# Interface chemistry of an antibody Fv modelled against an excisionase family DNA binding protein

The target was an excisionase family DNA binding protein from Actinomycetes, or possibly one domain of it: MSDDIERLLTISDLSTMLGVPVDTLYGWRHRGEGPQGYRIGRHVRYRRAAVETWLAGRLDVRGG

The starting binder was an antibody Fv with heavy and light variable domains: VH: QVQLVQSGAEVKKTGSSVKVSCKASGYNFNHHDVHWVRQAPGQALEWMGHFDLYKNKTKYNDKFKGRVTLTVDRSMSTAYMELSSLRSEDTAMYYCKTDWDDLEYWGQGTMVTVSS VL: DIVMTQSPDSLAVSLGERATINCKSSQSLLESIFKINLLTWYQQKPGQPPKLLIYWASTRASGVPDRFSGSGSGTDFTLTISSLQAEDVAVYYCQNEYSILLTFGQGTKVEIK

The predicted pose of the binder on its target:
Amino acid sequence: MSDDIERLLTISDLSTMLGVPVDTLYGWRHRGEGPQGYRIGRHVRYRRAAVETWLAGRLDVRGG
Amino acid sequence: QVQLVQSGAEVKKTGSSVKVSCKASGYNFNHHDVHWVRQAPGQALEWMGHFDLYKNKTKYNDKFKGRVTLTVDRSMSTAYMELSSLRSEDTAMYYCKTDWDDLEYWGQGTMVTVSS
Amino acid sequence: DIVMTQSPDSLAVSLGERATINCKSSQSLLESIFKINLLTWYQQKPGQPPKLLIYWASTRASGVPDRFSGSGSGTDFTLTISSLQAEDVAVYYCQNEYSILLTFGQGTKVEIK
């Protein structure tokens, strides 16, 4: 079992990675959009792999 | 800049109801939960419930079952806590709070005094 | 309901000395997916709302001095102030965040001896 606690991303980390304001990320969560996260008590955390998978699914296609 | 401003102190008789307001500013109200916590004079903190603005759902402490109602007005960025069938032991400071990540913001508190 | 019990109820400690506060929960606070203890510590000074100190049993909140540390797992938790300062005089509460029903310990008052 991998140790994911130390590698879990905060919403602030996600903001830095994606270049998207924190409030926009919370807006995505409100609408059911963006990468899948977890609520751990009051905190929201993301697995890096889930963020990368989400990004991969958003590749800009030719003409699109 | 984040601020939670609560309505003023209340003096109520037993058997009546009180409704405390909590107006939020400085952040997007719709993105974060609002919790209600009370503290009787000289006593420990007691969680009353929360309104989950993300899921649009409430959860209540069963100690207050049927007496607490939490609502929100999204257009006014305001949360409300109504406590009915008041008893003298409901005399307490009532706080609203919001939190996300390791950030936490509390209202100034609303003293509710219940007398017969 | 998860009952949170703190000890001692009050503690007098000389400036610069170690203060130790214990918190026991009636059920394990260890969530099974990430193996995180959902236990939070608060500091409350007179006339003020509580201030978040430690979350997940051992993680300091932003801006909390290094002299505050949390430890423990499952049902037994400890808040330690390694070198008590005058500004640390307060009541300290542990809080369960494991269940949807959030519950607090009764508080531990820390004073200067």

Residues are numbered sequentially along each chain, without an antibody numbering scheme. The structures and binding outcomes were all computed, and no measured affinity supports them.

The target site joined a helical face, bearing Asp23, Tyr26, Gly27 and His30, to a stretch of strand and loop running from Tyr38 to Arg47. In the starting model, heavy CDR-H1 lay against the helix, while the light chain covered target Ile40. Acidic residues from both chains paired with target Arg42 and Arg45.

## Heavy Asp52 to His, light Phe34 to Gly and light Glu97 to Lys

Heavy Asp52 had no stable contact, light Phe34 in CDR-L1 rested on target Leu8, Tyr38, Ile40 and Arg47, and light Glu97 in CDR-L3 formed a salt bridge with target Arg42. These swaps presumably made the candidate a far poorer binder than the starting design. No reliable complex emerged. Removing an aromatic ring and reversing a charge beside arginine were both plausible causes.

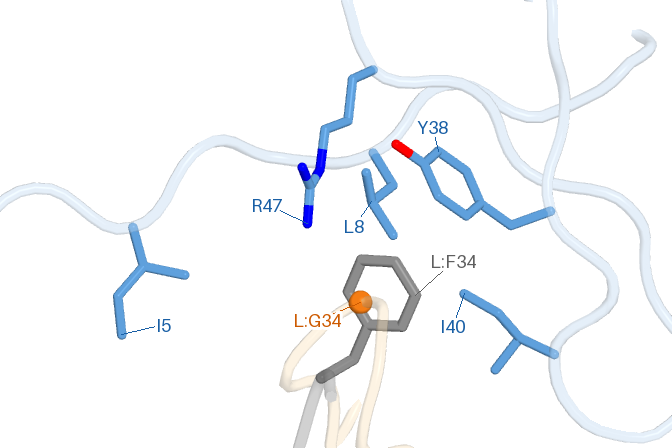
Light Phe34 to Gly near target Leu8, Tyr38, Ile40 and Arg47, with the old side chain gray, the new orange and the target blue. Only one of the repeated predictions is pictured each time, with dashes for its possible hydrogen bonds; a bond that most other predictions lack is treated as absent in the text.

## Heavy Asp101 to Asn

Heavy Asp101 in CDR-H3 contacted target His43 and paired with Arg45. Given this swap, predicted binding rose, and the candidate became the running best. Asn101 lay against target Ile11 and Val22 and made a backbone hydrogen bond to Tyr26, while heavy Trp100 gained target Val22 and Asp23. A neutral amide probably tolerated these nonpolar neighbours better than a carboxylate would.

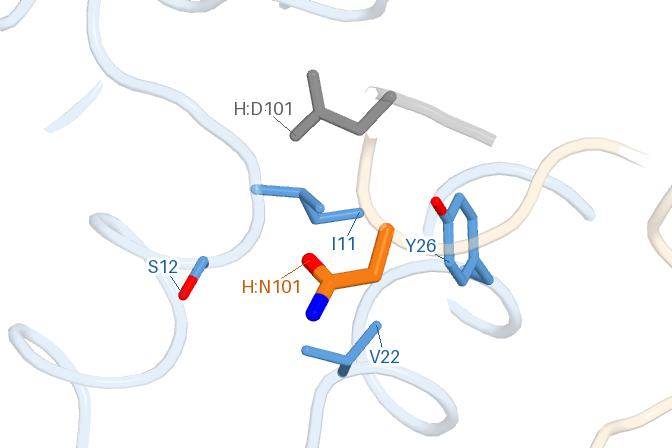
Heavy Asp101 to Asn near target Ile11, Ser12, Val22 and Tyr26, with the old binder laid onto the new pose.

## Heavy Gly26 to Thr, heavy Glu104 to Pro and light Gln95 to Asp

Heavy Gly26 grazed target Asp23, heavy Glu104 in CDR-H3 paired with target Arg42, and light Gln95 brushed the same arginine. In the model, the swaps appeared to leave the candidate worse at binding. The salt bridge disappeared, as did hydrogen bonds from light Tyr42 and Tyr55 to the target. Proline may have strained the loop, although its effect was not isolated.

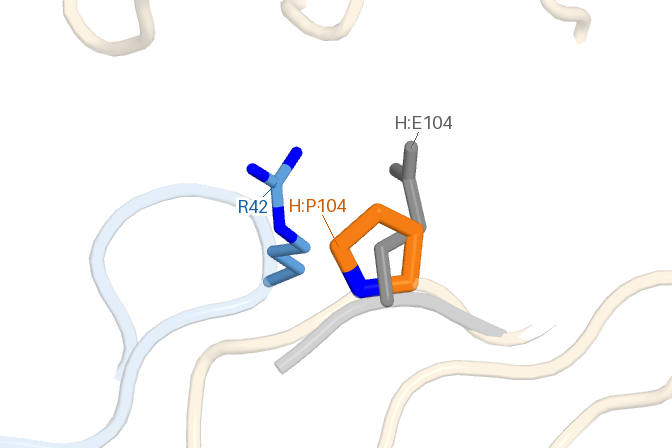
Heavy Glu104 to Pro near target Arg42.

## Heavy Tyr54 to Gly, Asn101 to Asp and Asp102 to Glu

Heavy Tyr54 in CDR-H2 leaned on target His30, heavy Asn101 met target Ile11, Val22 and Tyr26, and heavy Asp102 engaged target His43 and Arg45. With these swaps, the modelled association seemed to deteriorate. Both new acids paired with target Arg45, but Gly54 scarcely reached His30, and heavy Trp100 lost its helix contacts. The added salt bridge apparently could not repay the lost packing.

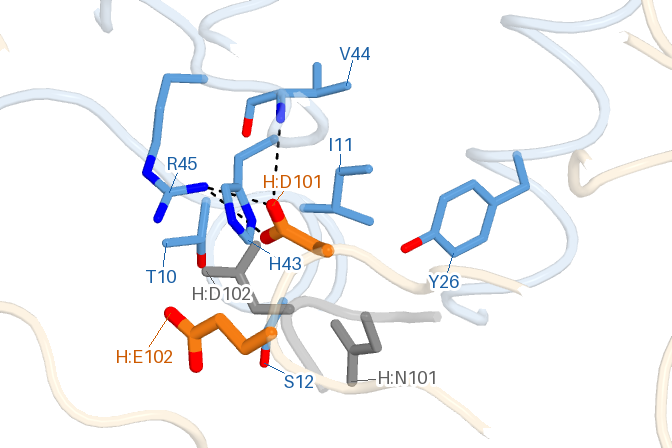
Heavy Asn101 to Asp and Asp102 to Glu near target Ile11, Tyr26, His43, Val44 and Arg45.

## Heavy His31 to Val and light Glu97 to Leu

Heavy His31 in CDR-H1 lay on target Tyr26 and His30, and light Glu97 paired with target Arg42. This candidate was a weaker predicted hit than the running best. Val31 kept both contacts, whereas Leu97 touched the arginine without offsetting its charge, which was the likelier cost.

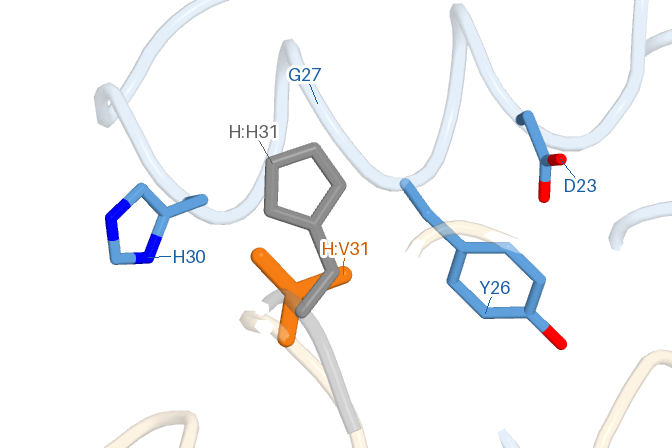
Heavy His31 to Val near target Asp23, Tyr26, Gly27 and His30.

## Heavy Glu104 to Trp

Heavy Glu104 formed a salt bridge with target Arg42. For target binding, the swap presumably left the candidate on par with the running best, and it was not retained. Trp104 lay against the arginine instead. This salt bridge seemed dispensable, perhaps because heavy Asp99 and light Glu97 supplied others.

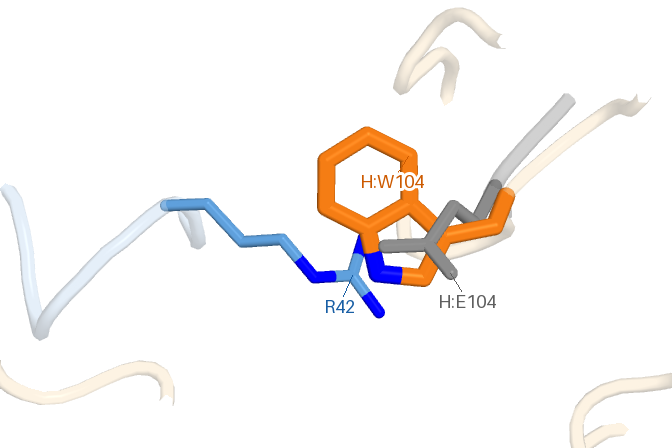
Heavy Glu104 to Trp near target Arg42.

## Heavy His31 to Tyr

Heavy His31 touched target Tyr26 and His30. With this swap, predicted binding stayed level, and the running best stood. The larger ring also covered target Gly27, but heavy Tyr54 lost its hydrogen bond to the His30 backbone, so gain and loss may have cancelled.

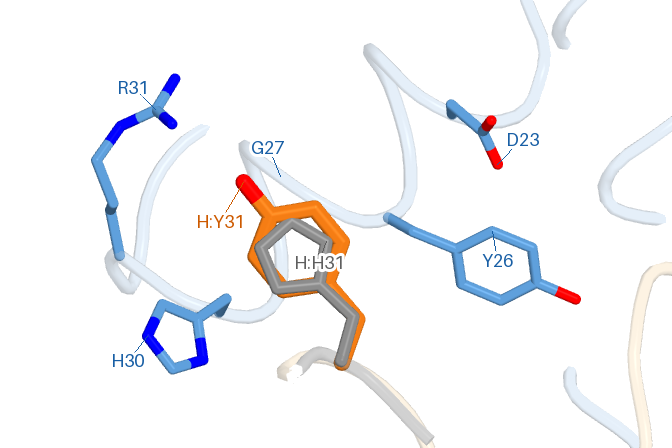
Heavy His31 to Tyr near target Tyr26, Gly27 and His30.

## Heavy Tyr27 to Asn, light Leu38 to Ile and light Trp56 to Leu

Heavy Tyr27 grazed target Asp23, and light Leu38 covered target Ile40 and Gly41. Light Trp56 in CDR-L2 spanned target Ile40, His43 and Arg45, hydrogen bonding to the Ile40 backbone. The modelled candidate appeared worse at binding, and its pose shifted. Ile38 preserved its contacts, but Leu56 reached only His43. Losing the broad indole and its hydrogen bond donor probably contributed.

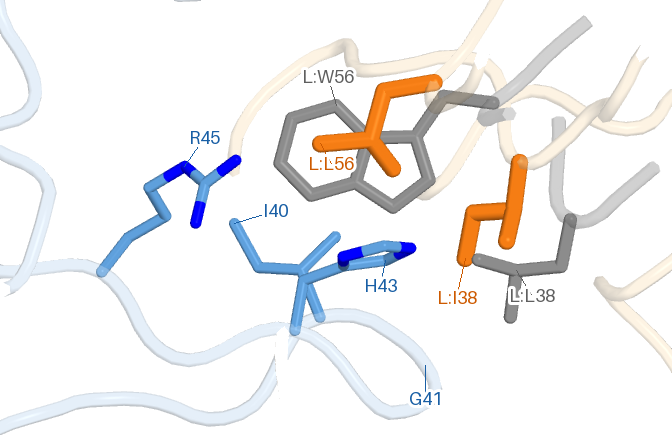
Light Trp56 to Leu and Leu38 to Ile near target Ile40, Gly41, His43 and Arg45.

## Heavy Asn101 to Asp and Leu103 to Asp

Heavy Asn101 met target Ile11, Val22 and Tyr26, while heavy Leu103 had no lasting contact. The predicted association weakened with these swaps. Asp103 stayed off the target. Asp101 paired with target Arg45, and heavy Trp100 again lost Val22 and Asp23, suggesting that an acid at 101 drew the loop away from the helix.

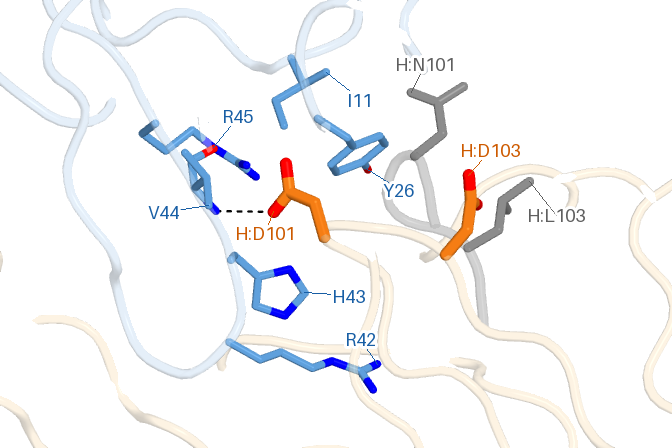
Heavy Asn101 to Asp and Leu103 to Asp near target Ile11, Tyr26, Arg42, His43 and Arg45, with the old binder laid onto the new pose.

## Heavy His31 to Tyr, heavy Leu103 to Asp and light Glu97 to Asp

Heavy His31 lay on target Tyr26 and His30, heavy Leu103 was clear of the target, and light Glu97 paired with target Arg42. The candidate was a stronger predicted hit and became the running best, carrying all three swaps forward. Tyr31 added target Gly27, Asp103 made no stable contact, and the shorter Asp97 kept the salt bridge. Since Tyr31 alone had been neutral, the gain probably involved the other swaps or their combination, but the contacts did not explain it.

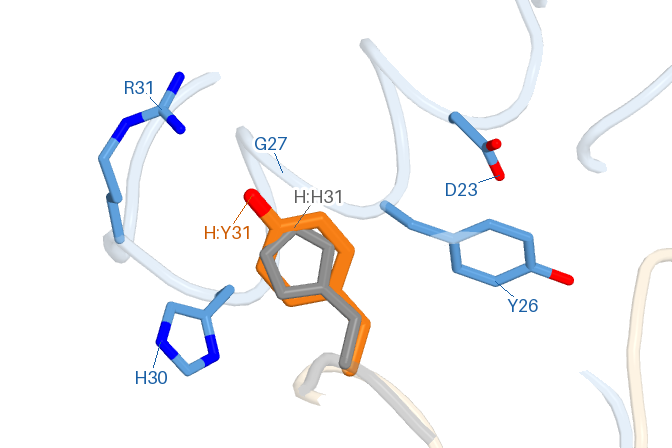
Heavy His31 to Tyr near target Tyr26, Gly27 and His30.

## Heavy Trp100 to Arg

Heavy Trp100 in CDR-H3 sat against target Val22 and Tyr26 and hydrogen bonded to Asp23. The swap presumably made the candidate inferior to the running best as a binder. Arg100 paired with target Asp23 and still touched Tyr26, but neither it nor heavy Asn101 contacted Val22. Charge seemed a poor substitute for a ring offering both nonpolar surface and a hydrogen bond.

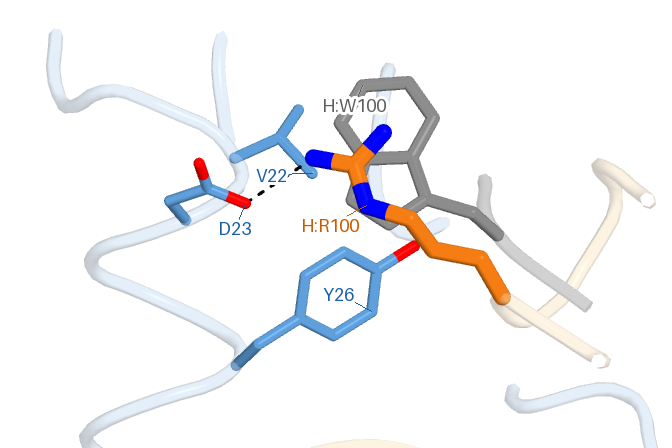
Heavy Trp100 to Arg near target Val22, Asp23 and Tyr26.

## Heavy Asn28 to Ile and Glu104 to Val

Heavy Asn28 in CDR-H1 only brushed target Asp23, and heavy Glu104 paired with target Arg42. Predicted binding rose, and both swaps entered the running best. Ile28 settled against target Asp23 and hydrogen bonded to it through the backbone, while heavy Tyr31 and His32 also gained that aspartate. Val104 had no stable contact. A closer fit of CDR-H1 may have helped, although neither swap was tested alone.

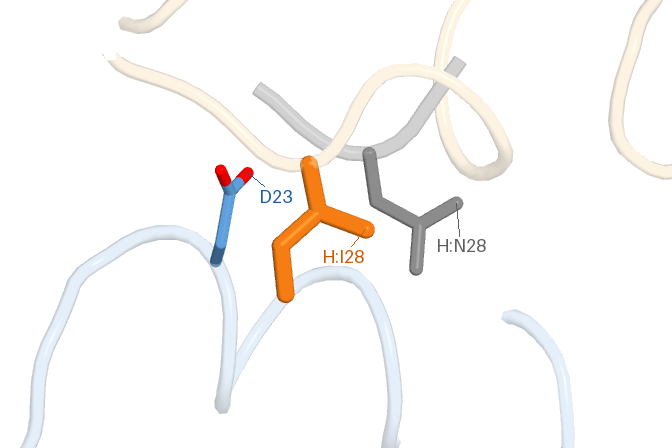
Heavy Asn28 to Ile near target Asp23.

## Heavy Trp100 to Arg, light Thr59 to Ile and light Asp97 to Glu

Heavy Trp100 contacted target Val22 and Asp23, light Thr59 was off the interface, and light Asp97 paired with target Arg42. In the model, these swaps appeared to leave the candidate worse at binding. Ile59 remained clear, and Glu97 kept the salt bridge. Arg100 again paired with target Asp23 while giving up Val22, making it the main suspect.

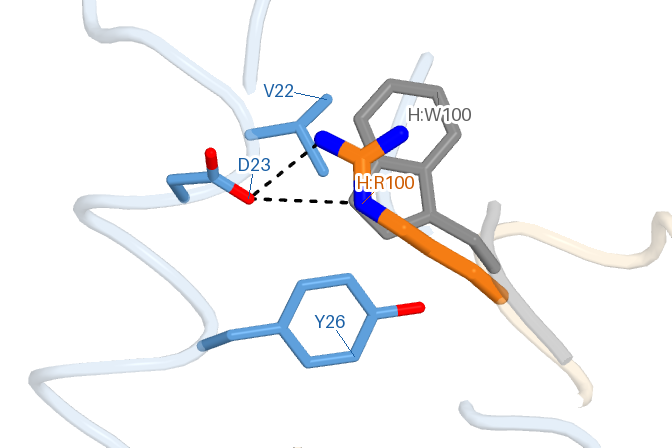
Heavy Trp100 to Arg near target Val22, Asp23 and Tyr26.

## Heavy Asn101 to Glu and light Asp97 to Glu

Heavy Asn101 touched target Val22 and made a backbone hydrogen bond to Tyr26, while light Asp97 paired with target Arg42. With these swaps, the modelled association seemed to deteriorate sharply. Both glutamates preserved those contacts, but Glu101 placed a charge beside target Ile11 and Val22 without a salt bridge. The cost of desolvating it was a plausible explanation.

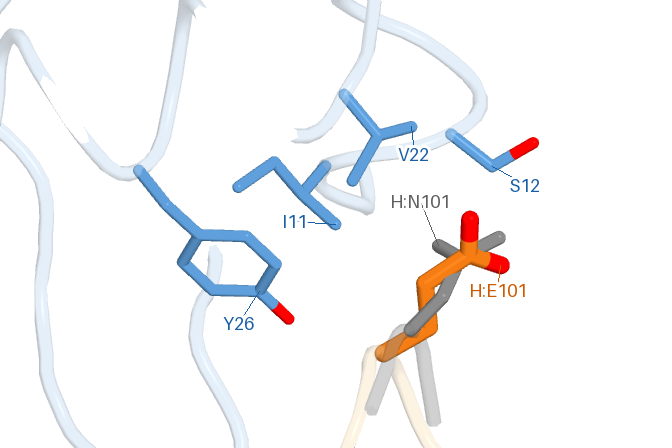
Heavy Asn101 to Glu near target Ile11, Ser12, Val22 and Tyr26.

## Heavy Asn30 to Ile, light Ile33 to Lys and light Tyr98 to Phe

None of the three original residues had a stable target contact. The candidate was a predicted hit comparable to the running best and was set aside. Heavy Ile30 grazed target His30, light Lys33 grazed target Tyr38, and light Phe98 stayed clear. These positions were probably too peripheral to matter much.

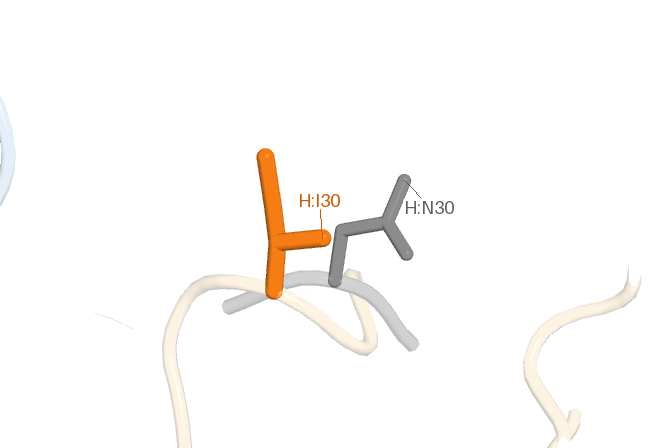
Heavy Asn30 to Ile, with no target residue near enough to draw.

## Heavy Trp100 to Arg

In the current running best, heavy Trp100 lay on target Val22 and Asp23, hydrogen bonding to the latter. The swap on its own presumably yielded an inferior binder. Arg100 paired with target Asp23 but left Val22, and heavy Ile28, Tyr31 and His32 lost contacts with the aspartate. This supported the inference that the indole suited the helix better than a positive charge.

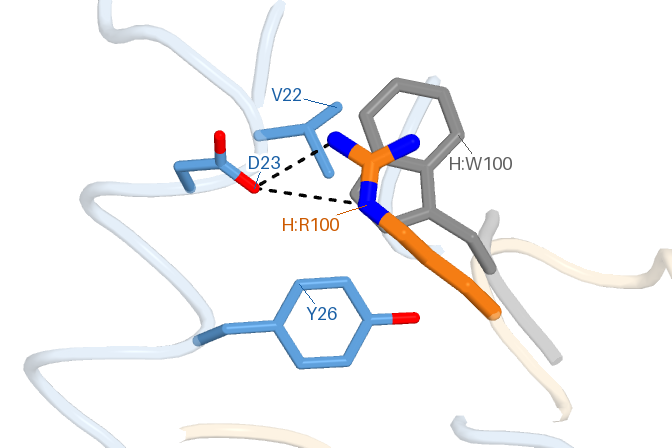
Heavy Trp100 to Arg near target Val22, Asp23 and Tyr26.

## Light Phe34 to Leu, Tyr55 to Lys and Asp97 to Glu

Light Phe34 covered target Tyr38 and Ile40, and light Asp97 paired with target Arg42. Light Tyr55, a framework residue, leaned on target His43 and hydrogen bonded to Arg45. Given these swaps, predicted binding dropped steeply. Leu34 exchanged target Tyr38 for Leu8, Glu97 kept its salt bridge, and Lys55 lost both tyrosine contacts. Removing two rings and placing a lysine near target arginines may each have contributed.

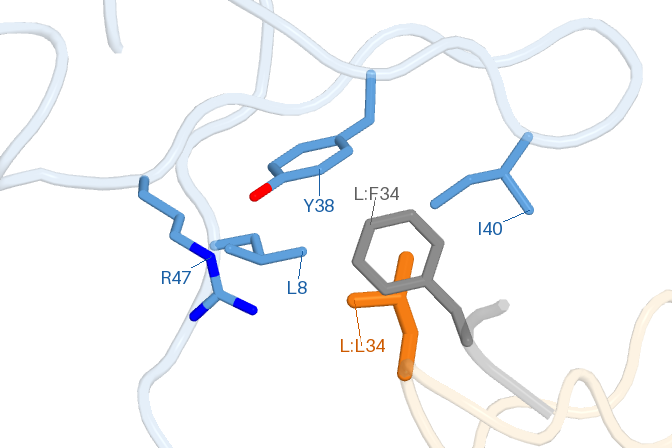
Light Phe34 to Leu near target Leu8, Tyr38, Ile40 and Arg47.

## The resulting design and the preferences of the target

The best design overall carried heavy Ile28, Tyr31, Asn101, Asp103 and Val104, together with light Asp97: VH: QVQLVQSGAEVKKTGSSVKVSCKASGYIFNYHDVHWVRQAPGQALEWMGHFDLYKNKTKYNDKFKGRVTLTVDRSMSTAYMELSSLRSEDTAMYYCKTDWNDDVYWGQGTMVTVSS VL: DIVMTQSPDSLAVSLGERATINCKSSQSLLESIFKINLLTWYQQKPGQPPKLLIYWASTRASGVPDRFSGSGSGTDFTLTISSLQAEDVAVYYCQNDYSILLTFGQGTKVEIK

It was predicted to bind far better than the starting design, with a confidently modelled interface.

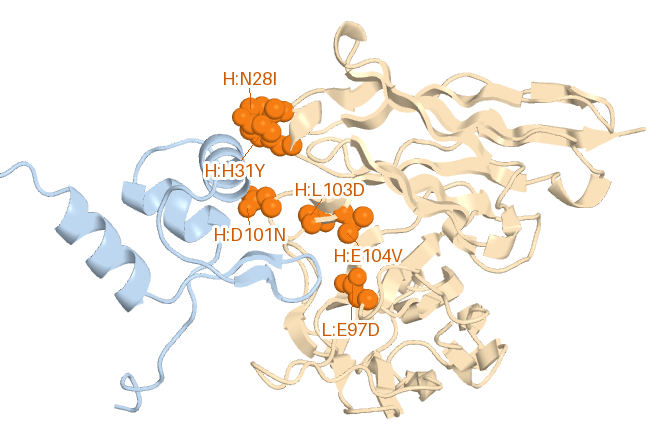
The final complex, with the target pale blue, the binder pale orange and side chains differing from the start as orange spheres.

Along the target helix, the predictions favored tryptophan at heavy 100 and neutral asparagine at heavy 101, both against Val22, as single swaps showed. Heavy Ile28, Tyr31, His32 and Tyr54 completed the coverage from target Asp23 to His30.

On the strand and loop, they favored aromatics at light 34, 55 and 56, covering target Tyr38, Ile40, His43 and Arg45, and an acid at light 97 facing Arg42, although these preferences rested on combined swaps. Heavy Asp99 and Asp102 supplied further salt bridges to target Arg42 and Arg45, respectively, whereas heavy 104 needed no charge.

The predictions argued against arginine at heavy 100, acids at heavy 101, lysine near the target arginines and smaller replacements for the light chain rings. A new salt bridge was a poor trade when it cost packing against the helix.